Engineer: The target is a Pilus formation protein N-terminal domain-containing protein from Burkholderiales, possibly just one domain of it: MNRVLRTNSMRSASFRLGLAMLLCWMSAGMAQAQLQRLFPSGSLKGMASFGSWPDITINCVPYTLGPGVRVLDAEQRVVLTGQLPGLESAVVFLRDASGSVFRVWLVSPKDPSLATVPNAASNCGFGAG

The starting binder is a nanobody: QVQLVESGGGLVQAGGSLRLSCAASGYIRSILGMGWFRQAPGKEREGVAAMMWSFGNTLYADSVKGRFTISRDKGKNTVYLQMDSLKPEDTATYYCAAKVIVSRGGVELHWGQGTQVTVSS

Backbone model:
């Protein structure tokens, strides 16, 4: 269960969806993608566990929250840093050039906007043994 | 430093049950997962069952699916293996393993000393 699942089809899905919508007769061709634009290029998704500041583990890979990090809940409200320890959630996250996490969105794992977001690498297996 | 202490092994007749426990202690920043491996004499060590710590996802070897159940108590840093319908083929030394983040942020894999399970026919 804990292997990284990467769907290579996600990298080209927005281009193919654009072409498919041209074939659609419906006047509703405007709206399908608007919620999916919430996540910047370079975002990844995974299952996160927040530790003591500044620790976050995503797919069993340790990361560090940057000092200016914003964590946003499903209602786009800022989660205060004192509220993070012990929190476990599916997330979308974005790293800066140093590799620190500077944006986290708490998401439902069933959120359809996640379909285009790549999975983060996983280190959840016991592969060394 | 991290220590893993297994308990619960022993001798049991085929068809019987045992429950193994493994408690993790020491300088652990967080536990990523814990699991069980076994090694029979003359054989290579093999994975038996594993559990991801935060979300509780499990993985089982095909040879034990439906007979063994892994569970955890997060508050005690303890993993359990309930072994039912035991067969002589399950005879082995059972080792607890833990993948942890230690104080410096590194990921380490630690092993217990093992507990013997012997299943007589």
């Amino acid at each position: 269960m804990n292997r990284v699942l990467r769907t290579n089809s996600m990298r080209s899905a927005s281009f193919r969806l654009g072409l498919a919508m041209l074939l659609c007769w419906m006047s509703a061709g405007m709206a399908q993608a608007q919620l999916q634009r919430l996540f910047p290029s370079g975002s990844l998704k995974g299952m996160a566990s927040f530790g003591s500041w500044p620790d976050i583990t995503i797919n069993c890979v340790p990361y560090t929250l940057g000092p200016g990090v914003r964590v946003l809940d499903a209602e786009q409200r800022v989660v205060l840093t004192g509220q993070l320890p012990g929190l476990e959630s599916a997330v979308v996250f974005l790293r800066d050039a140093s590799g620190s996490v500077f944006r986290v969105w708490l998401v439902s794992p069933k959120d359809p906007s996640l379909a285009t977001v790549p999975n983060a690498a996983s280190n959840c297996g016991f592969g060394a043994g | 430093q991290v220590q893993l202490v297994e308990s619960g092994g022993g001798l049991v007749q085929a068809g019987g049950s045992l429950r193994l426990s493994c408690a993790a202690s020491g300088y652990i920043r967080s536990i990523l997962g814990m699991g069980w491996f076994r090694q029979a004499p003359g054989k290579e060590r093999e994975g038996v069952a594993a559990m991801m710590w935060s979300f509780g996802n499990t993985l089982y070897a095909d040879s034990v699916k439906g007979r063994f159940t892994i569970s955890r108590d997060k508050g005690k840093n303890t993993v359990y293996l309930q072994m039912d319908s035991l067969k002589p083929e399950d005879t082995a030394t059972y080792y607890c393993a833990a993948k942890v983040i230690v104080s410096r942020g590194g990921v380490e894999l630690h092993w217990g000393q093992g507990t013997q399970v012997t299943v007589s026919s």

Where do they meet?

Analyst: The structures and all verdicts on binding here come from computation, not experiment. Numbering runs sequentially along each chain, with no antibody scheme.

On the target's strands, Asp55 and Glu88 form salt bridges with binder Arg29 and Lys74. Binder Ser54 hydrogen-bonds to target Ser49 and Glu88, and binder Phe55 covers target Met47, Ala48 and Glu88. Target Pro62 meets Ile101 and Val107 of the binder's CDR3. In a loop near the target's C-terminus, Phe126 sits among binder Phe37, Ala50, Ala97, Lys99 and Leu109, and that lysine also hydrogen-bonds to the loop's backbone.

Engineer: What happens with serine 54 to proline in CDR2 and glycine 105 to leucine in CDR3?

Analyst: The modelled interaction gets weaker, so the starting design stays. Proline has no hydroxyl for the bonds to target Ser49 and Glu88, and leucine adds bulk near target Pro62. Either could matter, and the variant cannot be placed reliably.

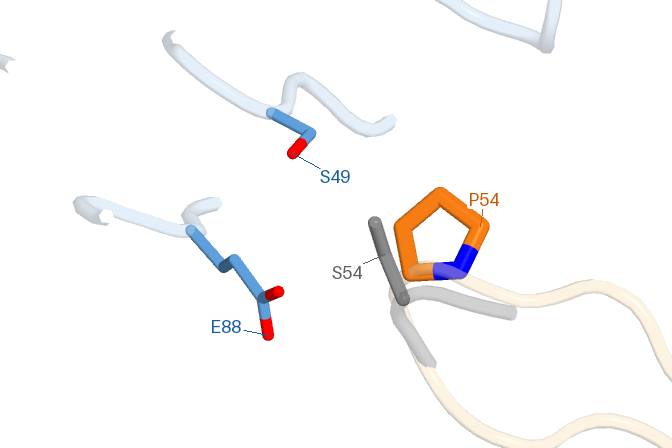
Serine 54 to proline, overlaid on the earlier pose, with the old side chain gray, the new one orange and target Ser49 and Glu88 blue. The close-ups each come from a single predicted structure, whose polar contacts are dashed; some don't hold up in repeat predictions, and the text doesn't count them.

Engineer: And serine 30 to lysine, in CDR1?

Analyst: That is predicted to stabilize the complex, and it becomes the best design so far. The serine has no lasting contact, whereas lysine hydrogen-bonds to target Ser49 and lies against Thr57, so its longer reach probably helps. Elsewhere, binder Phe55 picks up target Ser89, and binder Arg104 meets target Pro54 and forms a salt bridge with Asp55.

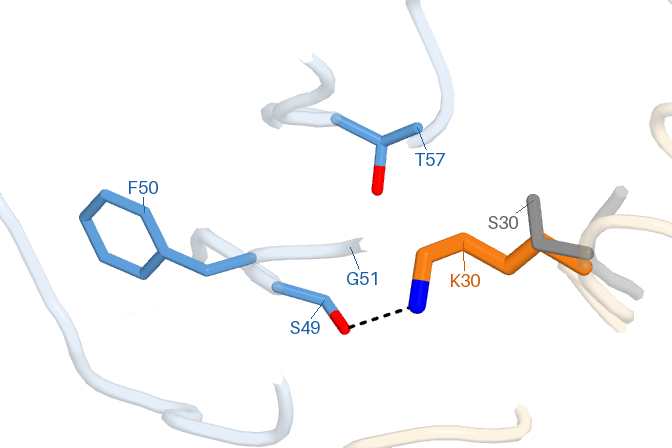
Serine 30 to lysine, with target Ser49, Phe50, Gly51 and Thr57.

Engineer: How about glycine 33 to valine in CDR1, with threonine 58 to proline in CDR2?

Analyst: The modelled interaction gets stronger, and both mutations carry forward. Valine rests against target Phe126, which glycine only grazes, although binder Ala50 loses that ring and binder Arg104 shifts its packing from target Pro54 to Asp55. Added nonpolar contact is a plausible cause, but position 58, off the target before and after, could act indirectly.

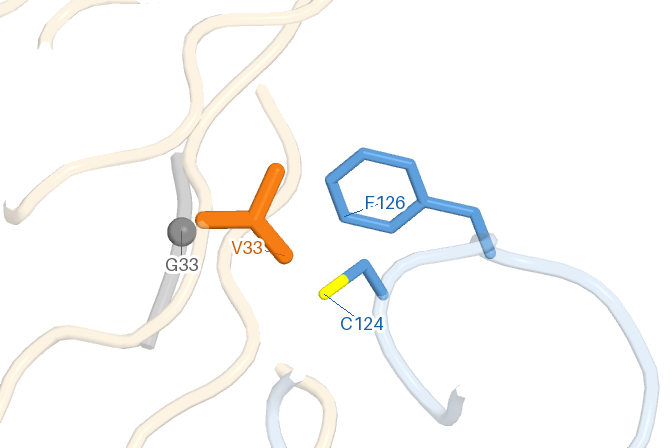
Glycine 33 to valine, with target Cys124 and Phe126.

Engineer: What about arginine 29 to aspartate, valine 33 to glycine and leucine 109 to phenylalanine?

Analyst: They are predicted to destabilize the complex greatly and are dropped. No trustworthy pose emerges, but in CDR1 aspartate would put a negative charge by target Asp55 in place of a salt bridge. The other mutations alter side chains that hold target Phe126, so the blame cannot be divided.

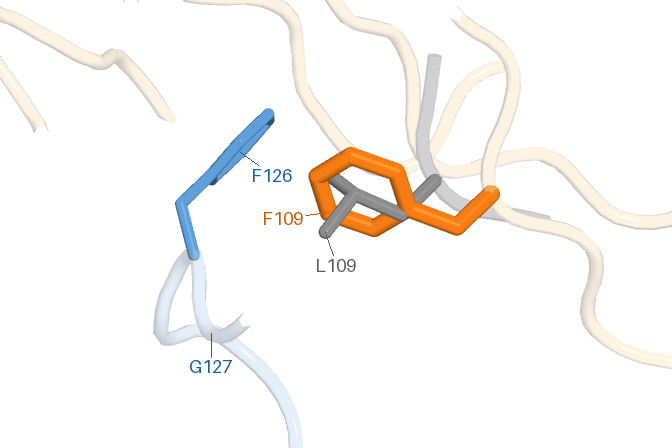
Leucine 109 to phenylalanine, with target Phe126 and Gly127.

Engineer: What does glycine 106 to asparagine do in CDR3?

Analyst: The modelled interaction is about the same, and the mutation is not kept. Neither residue engages the target consistently. Binder Lys99 loses touch with target Phe126, and binder Arg104 moves its packing back to target Pro54, with no evident net effect.

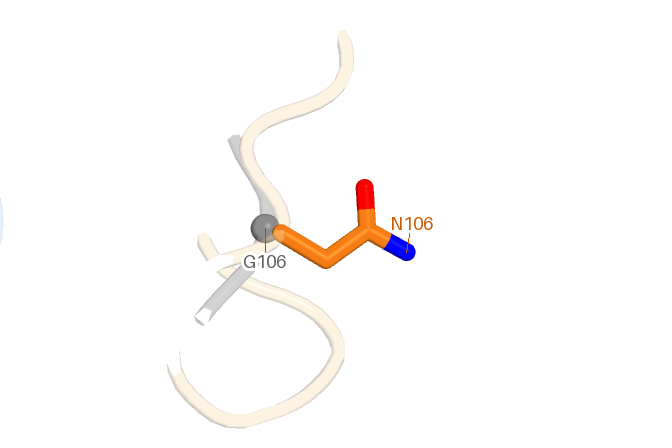
Glycine 106 to asparagine, with no target residue near enough to draw.

Engineer: And leucine 109 to valine, also in CDR3?

Analyst: Predicted stability is essentially unchanged, so leucine stays. The shorter valine still reaches target Phe126, which suggests leucine's full length is dispensable. Binder Val33 gains target Cys124, while binder Arg104 fits less closely against target Asp55.

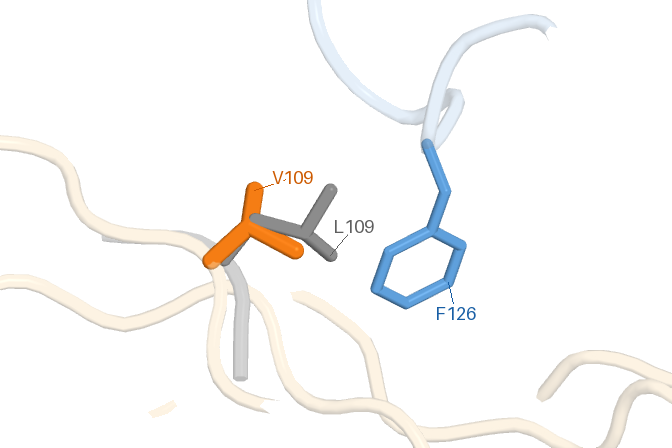
Leucine 109 to valine, with target Phe126.

Engineer: This step has proline 58 to threonine, arginine 104 to glycine and glycine 105 to threonine. How does it fare?

Analyst: The modelled interaction weakens, and none is retained. In CDR3, Thr105 gains contact with target Pro62, but removing Arg104 costs a salt bridge to target Asp55. That loss may outweigh the gain, though reverting position 58, still off the target, might contribute.

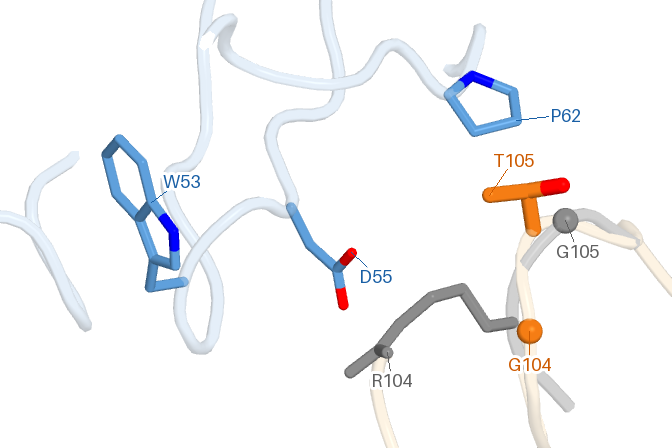
Arginine 104 to glycine and glycine 105 to threonine, with target Trp53, Asp55 and Pro62.

Engineer: What of alanine 97 to phenylalanine, isoleucine 101 to valine, glycine 105 to threonine and leucine 109 to valine, all in CDR3?

Analyst: Together they are predicted to stabilize the complex, giving a new best design so far. Phe97 offers target Phe126 an aromatic ring in place of a methyl group. Val101 meets target Pro62, whereas isoleucine by now only skims Thr57. Thr105 brushes target Pro62, and position 109 moves from target Phe126 to Gly129.

Around target Phe126, binder Ala50 and Leu59 come into contact as Lys99 and Val33 let go, the valine turning to target Cys124. Binder Ser54 loses its bond to target Glu88. A better fit around the ring may explain the gain, but no mutation earns the credit alone.

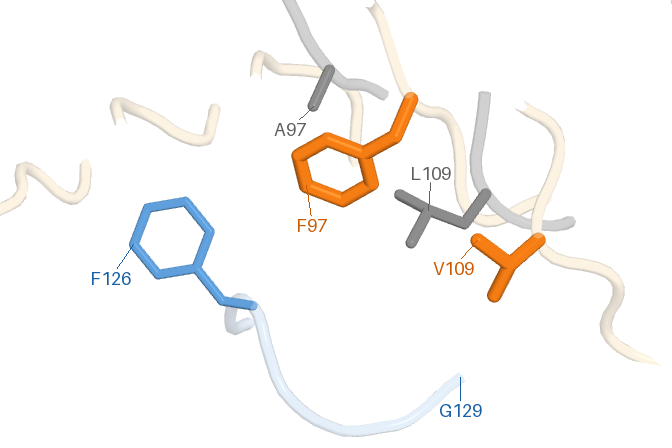
Alanine 97 to phenylalanine and leucine 109 to valine, with target Phe126 and Gly129.

Engineer: What follows from lysine 99 to arginine in CDR3?

Analyst: It is predicted to destabilize the complex, so lysine remains. Both residues hydrogen-bond to the backbone of target Asn123, Gly125 and Gly127, but lysine's further bond to the Asn123 side chain becomes a simple contact. Its compact ammonium group seems to fit this loop better than a broad, flat guanidinium.

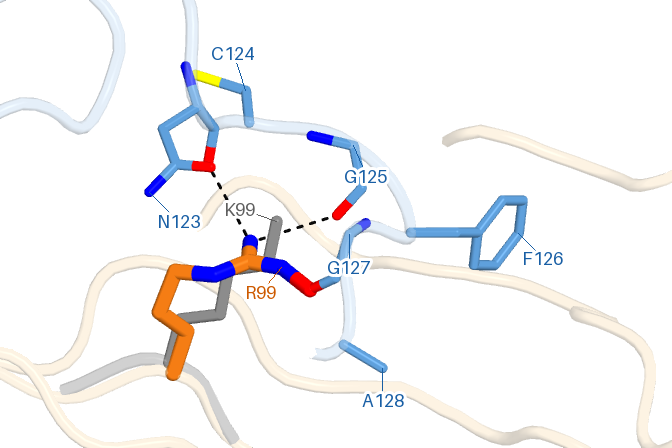
Lysine 99 to arginine, with target Asn123 through Ala128.

Engineer: And arginine 29 to asparagine, valine 33 to tyrosine and serine 54 to histidine?

Analyst: The modelled interaction gets much weaker, and the set is discarded. With no dependable pose, the causes are inferred: asparagine lacks the charge to pair with target Asp55, tyrosine may crowd Cys124, and histidine may disrupt the bond to Ser49.

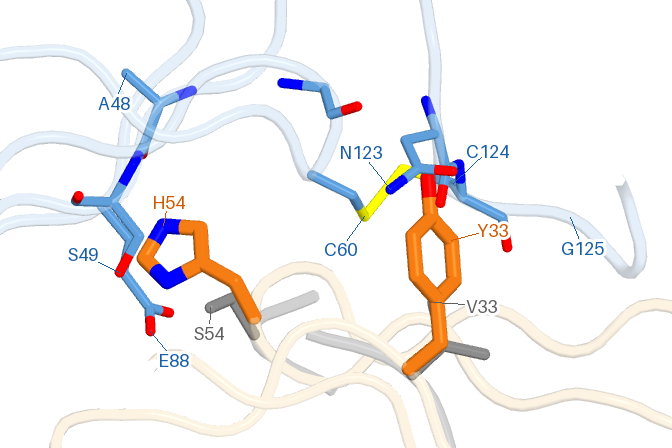
Valine 33 to tyrosine and serine 54 to histidine, overlaid on the earlier pose, with target residues including Ser49, Cys60, Glu88 and Cys124.

Engineer: How about lysine 30 to leucine, leucine 32 to glutamine and arginine 104 to tyrosine?

Analyst: A large destabilization is predicted, so nothing carries over. In CDR1, Leu30 still touches target Thr57 but cannot bond to Ser49. Gln32 keeps leucine's contacts with target Thr57 and Cys60 and adds a bond to the Cys60 backbone. Tyr104, like arginine, lies against target Pro54. The lost bond and the cost of burying a polar amide may matter, but the contacts do not explain so large a drop.

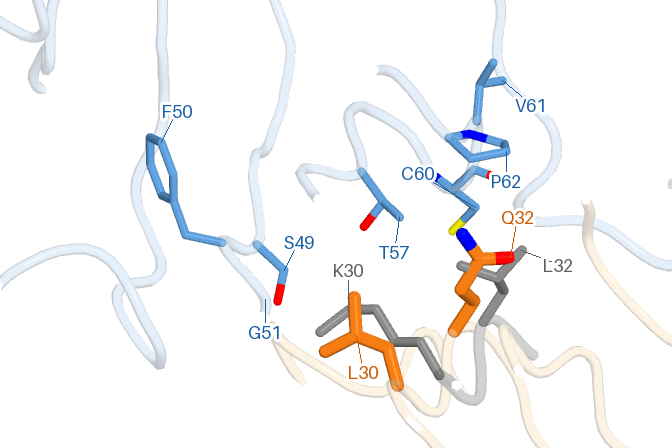
Leucine 32 to glutamine and lysine 30 to leucine, with target residues including Ser49, Thr57 and Cys60.

Engineer: What does lysine 99 to asparagine do?

Analyst: The modelled interaction becomes far weaker, and lysine is kept. The variant has no reliable placement. Short, neutral asparagine probably cannot reproduce the bonds to target Asn123, Gly125 and Gly127. Taken with arginine, this suggests that reach, charge and tip shape all count.

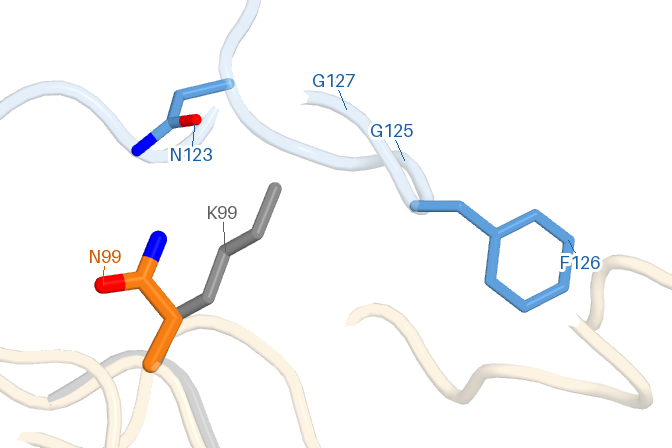
Lysine 99 to asparagine, overlaid on the earlier pose, with target Asn123, Gly125, Phe126 and Gly127.

Engineer: This step combines lysine 30 to leucine, leucine 32 to isoleucine, serine 54 to leucine and phenylalanine 97 to tyrosine. What is the result?

Analyst: It is predicted to destabilize the complex severely and is set aside. The new contacts are uncertain, but neither new leucine can hydrogen-bond through its side chain to target Ser49. Isoleucine also changes the shape beside target Thr57 and Cys60, and tyrosine brings a hydroxyl near Phe126.

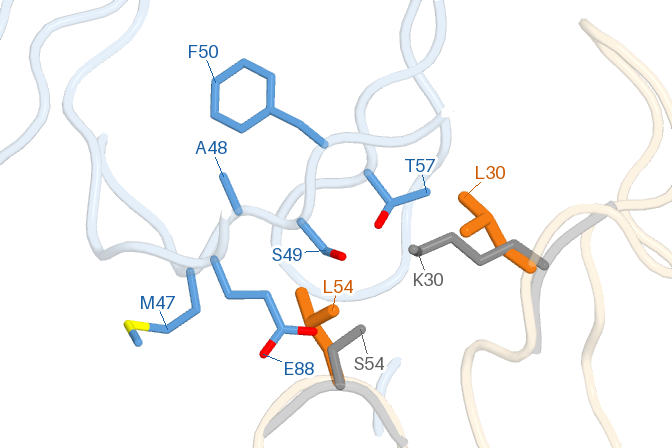
Serine 54 to leucine and lysine 30 to leucine, overlaid on the earlier pose, with target residues including Ser49, Thr57 and Glu88.

Engineer: And arginine 29 to alanine, leucine 32 to phenylalanine, phenylalanine 55 to leucine and phenylalanine 97 to isoleucine?

Analyst: The modelled interaction weakens sharply, leaving the best design so far in place. The mutations remove the charge facing target Asp55, the ring over Met47 and Ala48, and the ring beside Phe126, while adding bulk near Cys60. Without a credible pose, any of these could be responsible.

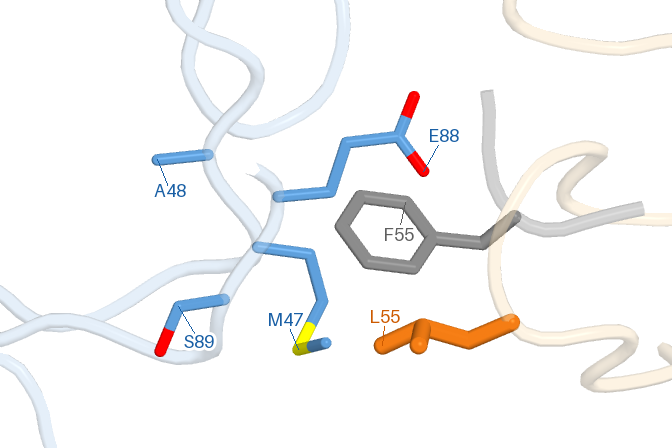
Phenylalanine 55 to leucine, with target Met47, Ala48, Glu88 and Ser89.

Engineer: What about methionine 52 to serine in CDR2, with arginine 104 to glycine and glycine 106 to asparagine?

Analyst: The modelled interaction gets stronger, and all are kept. Ser52 preserves methionine's contact with target Cys124, Gly104 gives up target Pro54, and position 106 stays off the target. Binder Val33 now reaches target Cys60, and binder Thr105 settles against target Pro62 and Tyr63. Smaller side chains may let these neighbours sit closer. Unlike at its earlier removal, Arg104 has no salt bridge to lose, which may make it cheaper to replace.

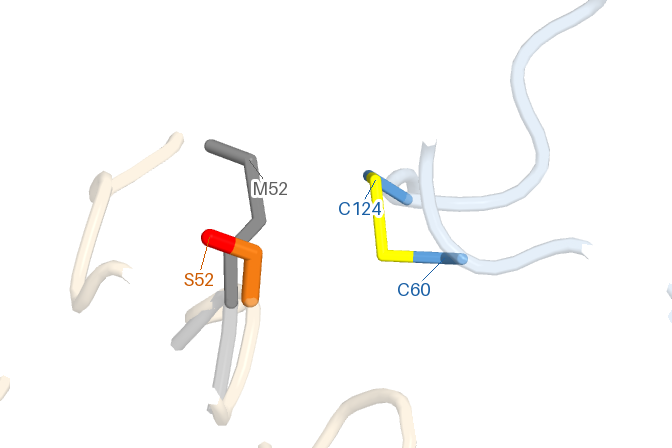
Methionine 52 to serine, with target Cys60 and Cys124.

Engineer: How do serine 54 to asparagine, threonine 105 to arginine, valine 107 to glycine and valine 109 to phenylalanine fare?

Analyst: They are predicted to destabilize the complex heavily and are not adopted. The pose is unresolved, but replacing Thr105 and Val107 plausibly spoils the fit around target Pro62. The bond to target Ser49 is also at risk, and phenylalanine adds bulk where valine only grazes target Gly129.

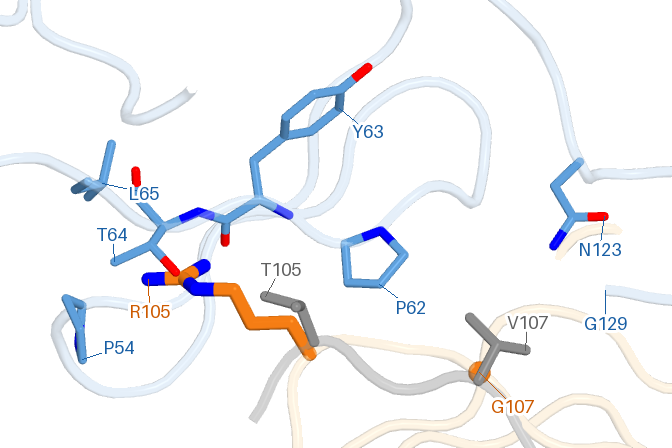
Threonine 105 to arginine and valine 107 to glycine, overlaid on the earlier pose, with target residues including Pro62, Tyr63 and Thr64.

Engineer: And alanine 50 to tyrosine, serine 54 to glutamine, phenylalanine 97 to tyrosine and valine 109 to tyrosine?

Analyst: The modelled interaction is much weaker, so these are dropped. No convincing arrangement appears. Tyrosines at 50 and 97 may overfill the space for target Phe126, the one at 109 may crowd Gly129, and glutamine may be too long for the bond to Ser49.

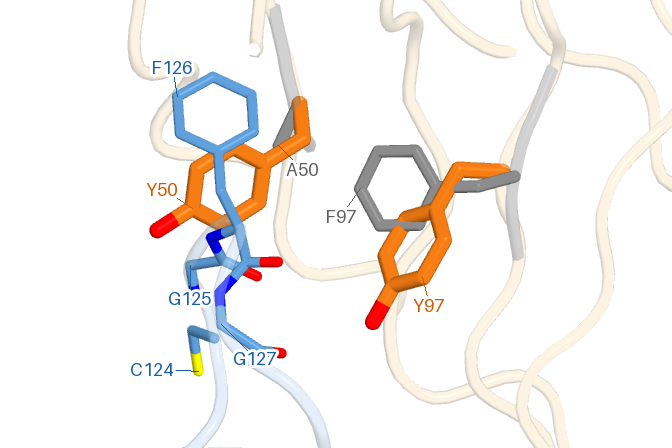
Alanine 50 to tyrosine and phenylalanine 97 to tyrosine, overlaid on the earlier pose, with target Cys124 through Gly127.

Engineer: Which design comes out best overall?

Analyst: This one, with a confidently modelled interface and a far stronger predicted interaction than the start: QVQLVESGGGLVQAGGSLRLSCAASGYIRKILVMGWFRQAPGKEREGVAAMSWSFGNPLYADSVKGRFTISRDKGKNTVYLQMDSLKPEDTATYYCFAKVVVSGTNVEVHWGQGTQVTVSS

Its new residues are Lys30, Val33, Ser52, Pro58, Phe97, Val101, Gly104, Thr105, Asn106 and Val109.

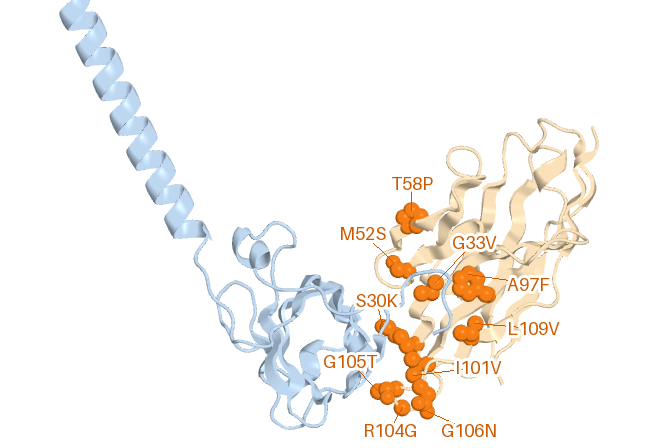
The whole final complex, target pale blue and binder pale orange, with side chains that differ from the start as orange spheres.

Engineer: So what does this target want from a binder?

Analyst: The predictions favor lysine at binder position 99 for the target loop from Asn123 to Gly127, and lysine at 30 for target Ser49. Single mutations support both.

With less direct evidence, they favor a nonpolar pocket for target Phe126, built from binder Phe37, Ala50, Leu59 and Phe97. Binder Leu32, Val33 and a small residue at 52 suit target Cys60 and Cys124, while the compact, branched binder residues Val101, Thr105 and Val107 suit target Pro62. Binder Ser54 supplies a hydroxyl for target Ser49, Phe55 a ring for target Met47 and Ala48, and Arg29 and Lys74 positive charges for target Asp55 and Glu88.

They argue against replacing binder Lys99. They also disfavor combinations that replace Ser54, remove the positive charge at 29, or put tyrosines around the pocket or an aromatic residue at 109, though none of those changes appears on its own.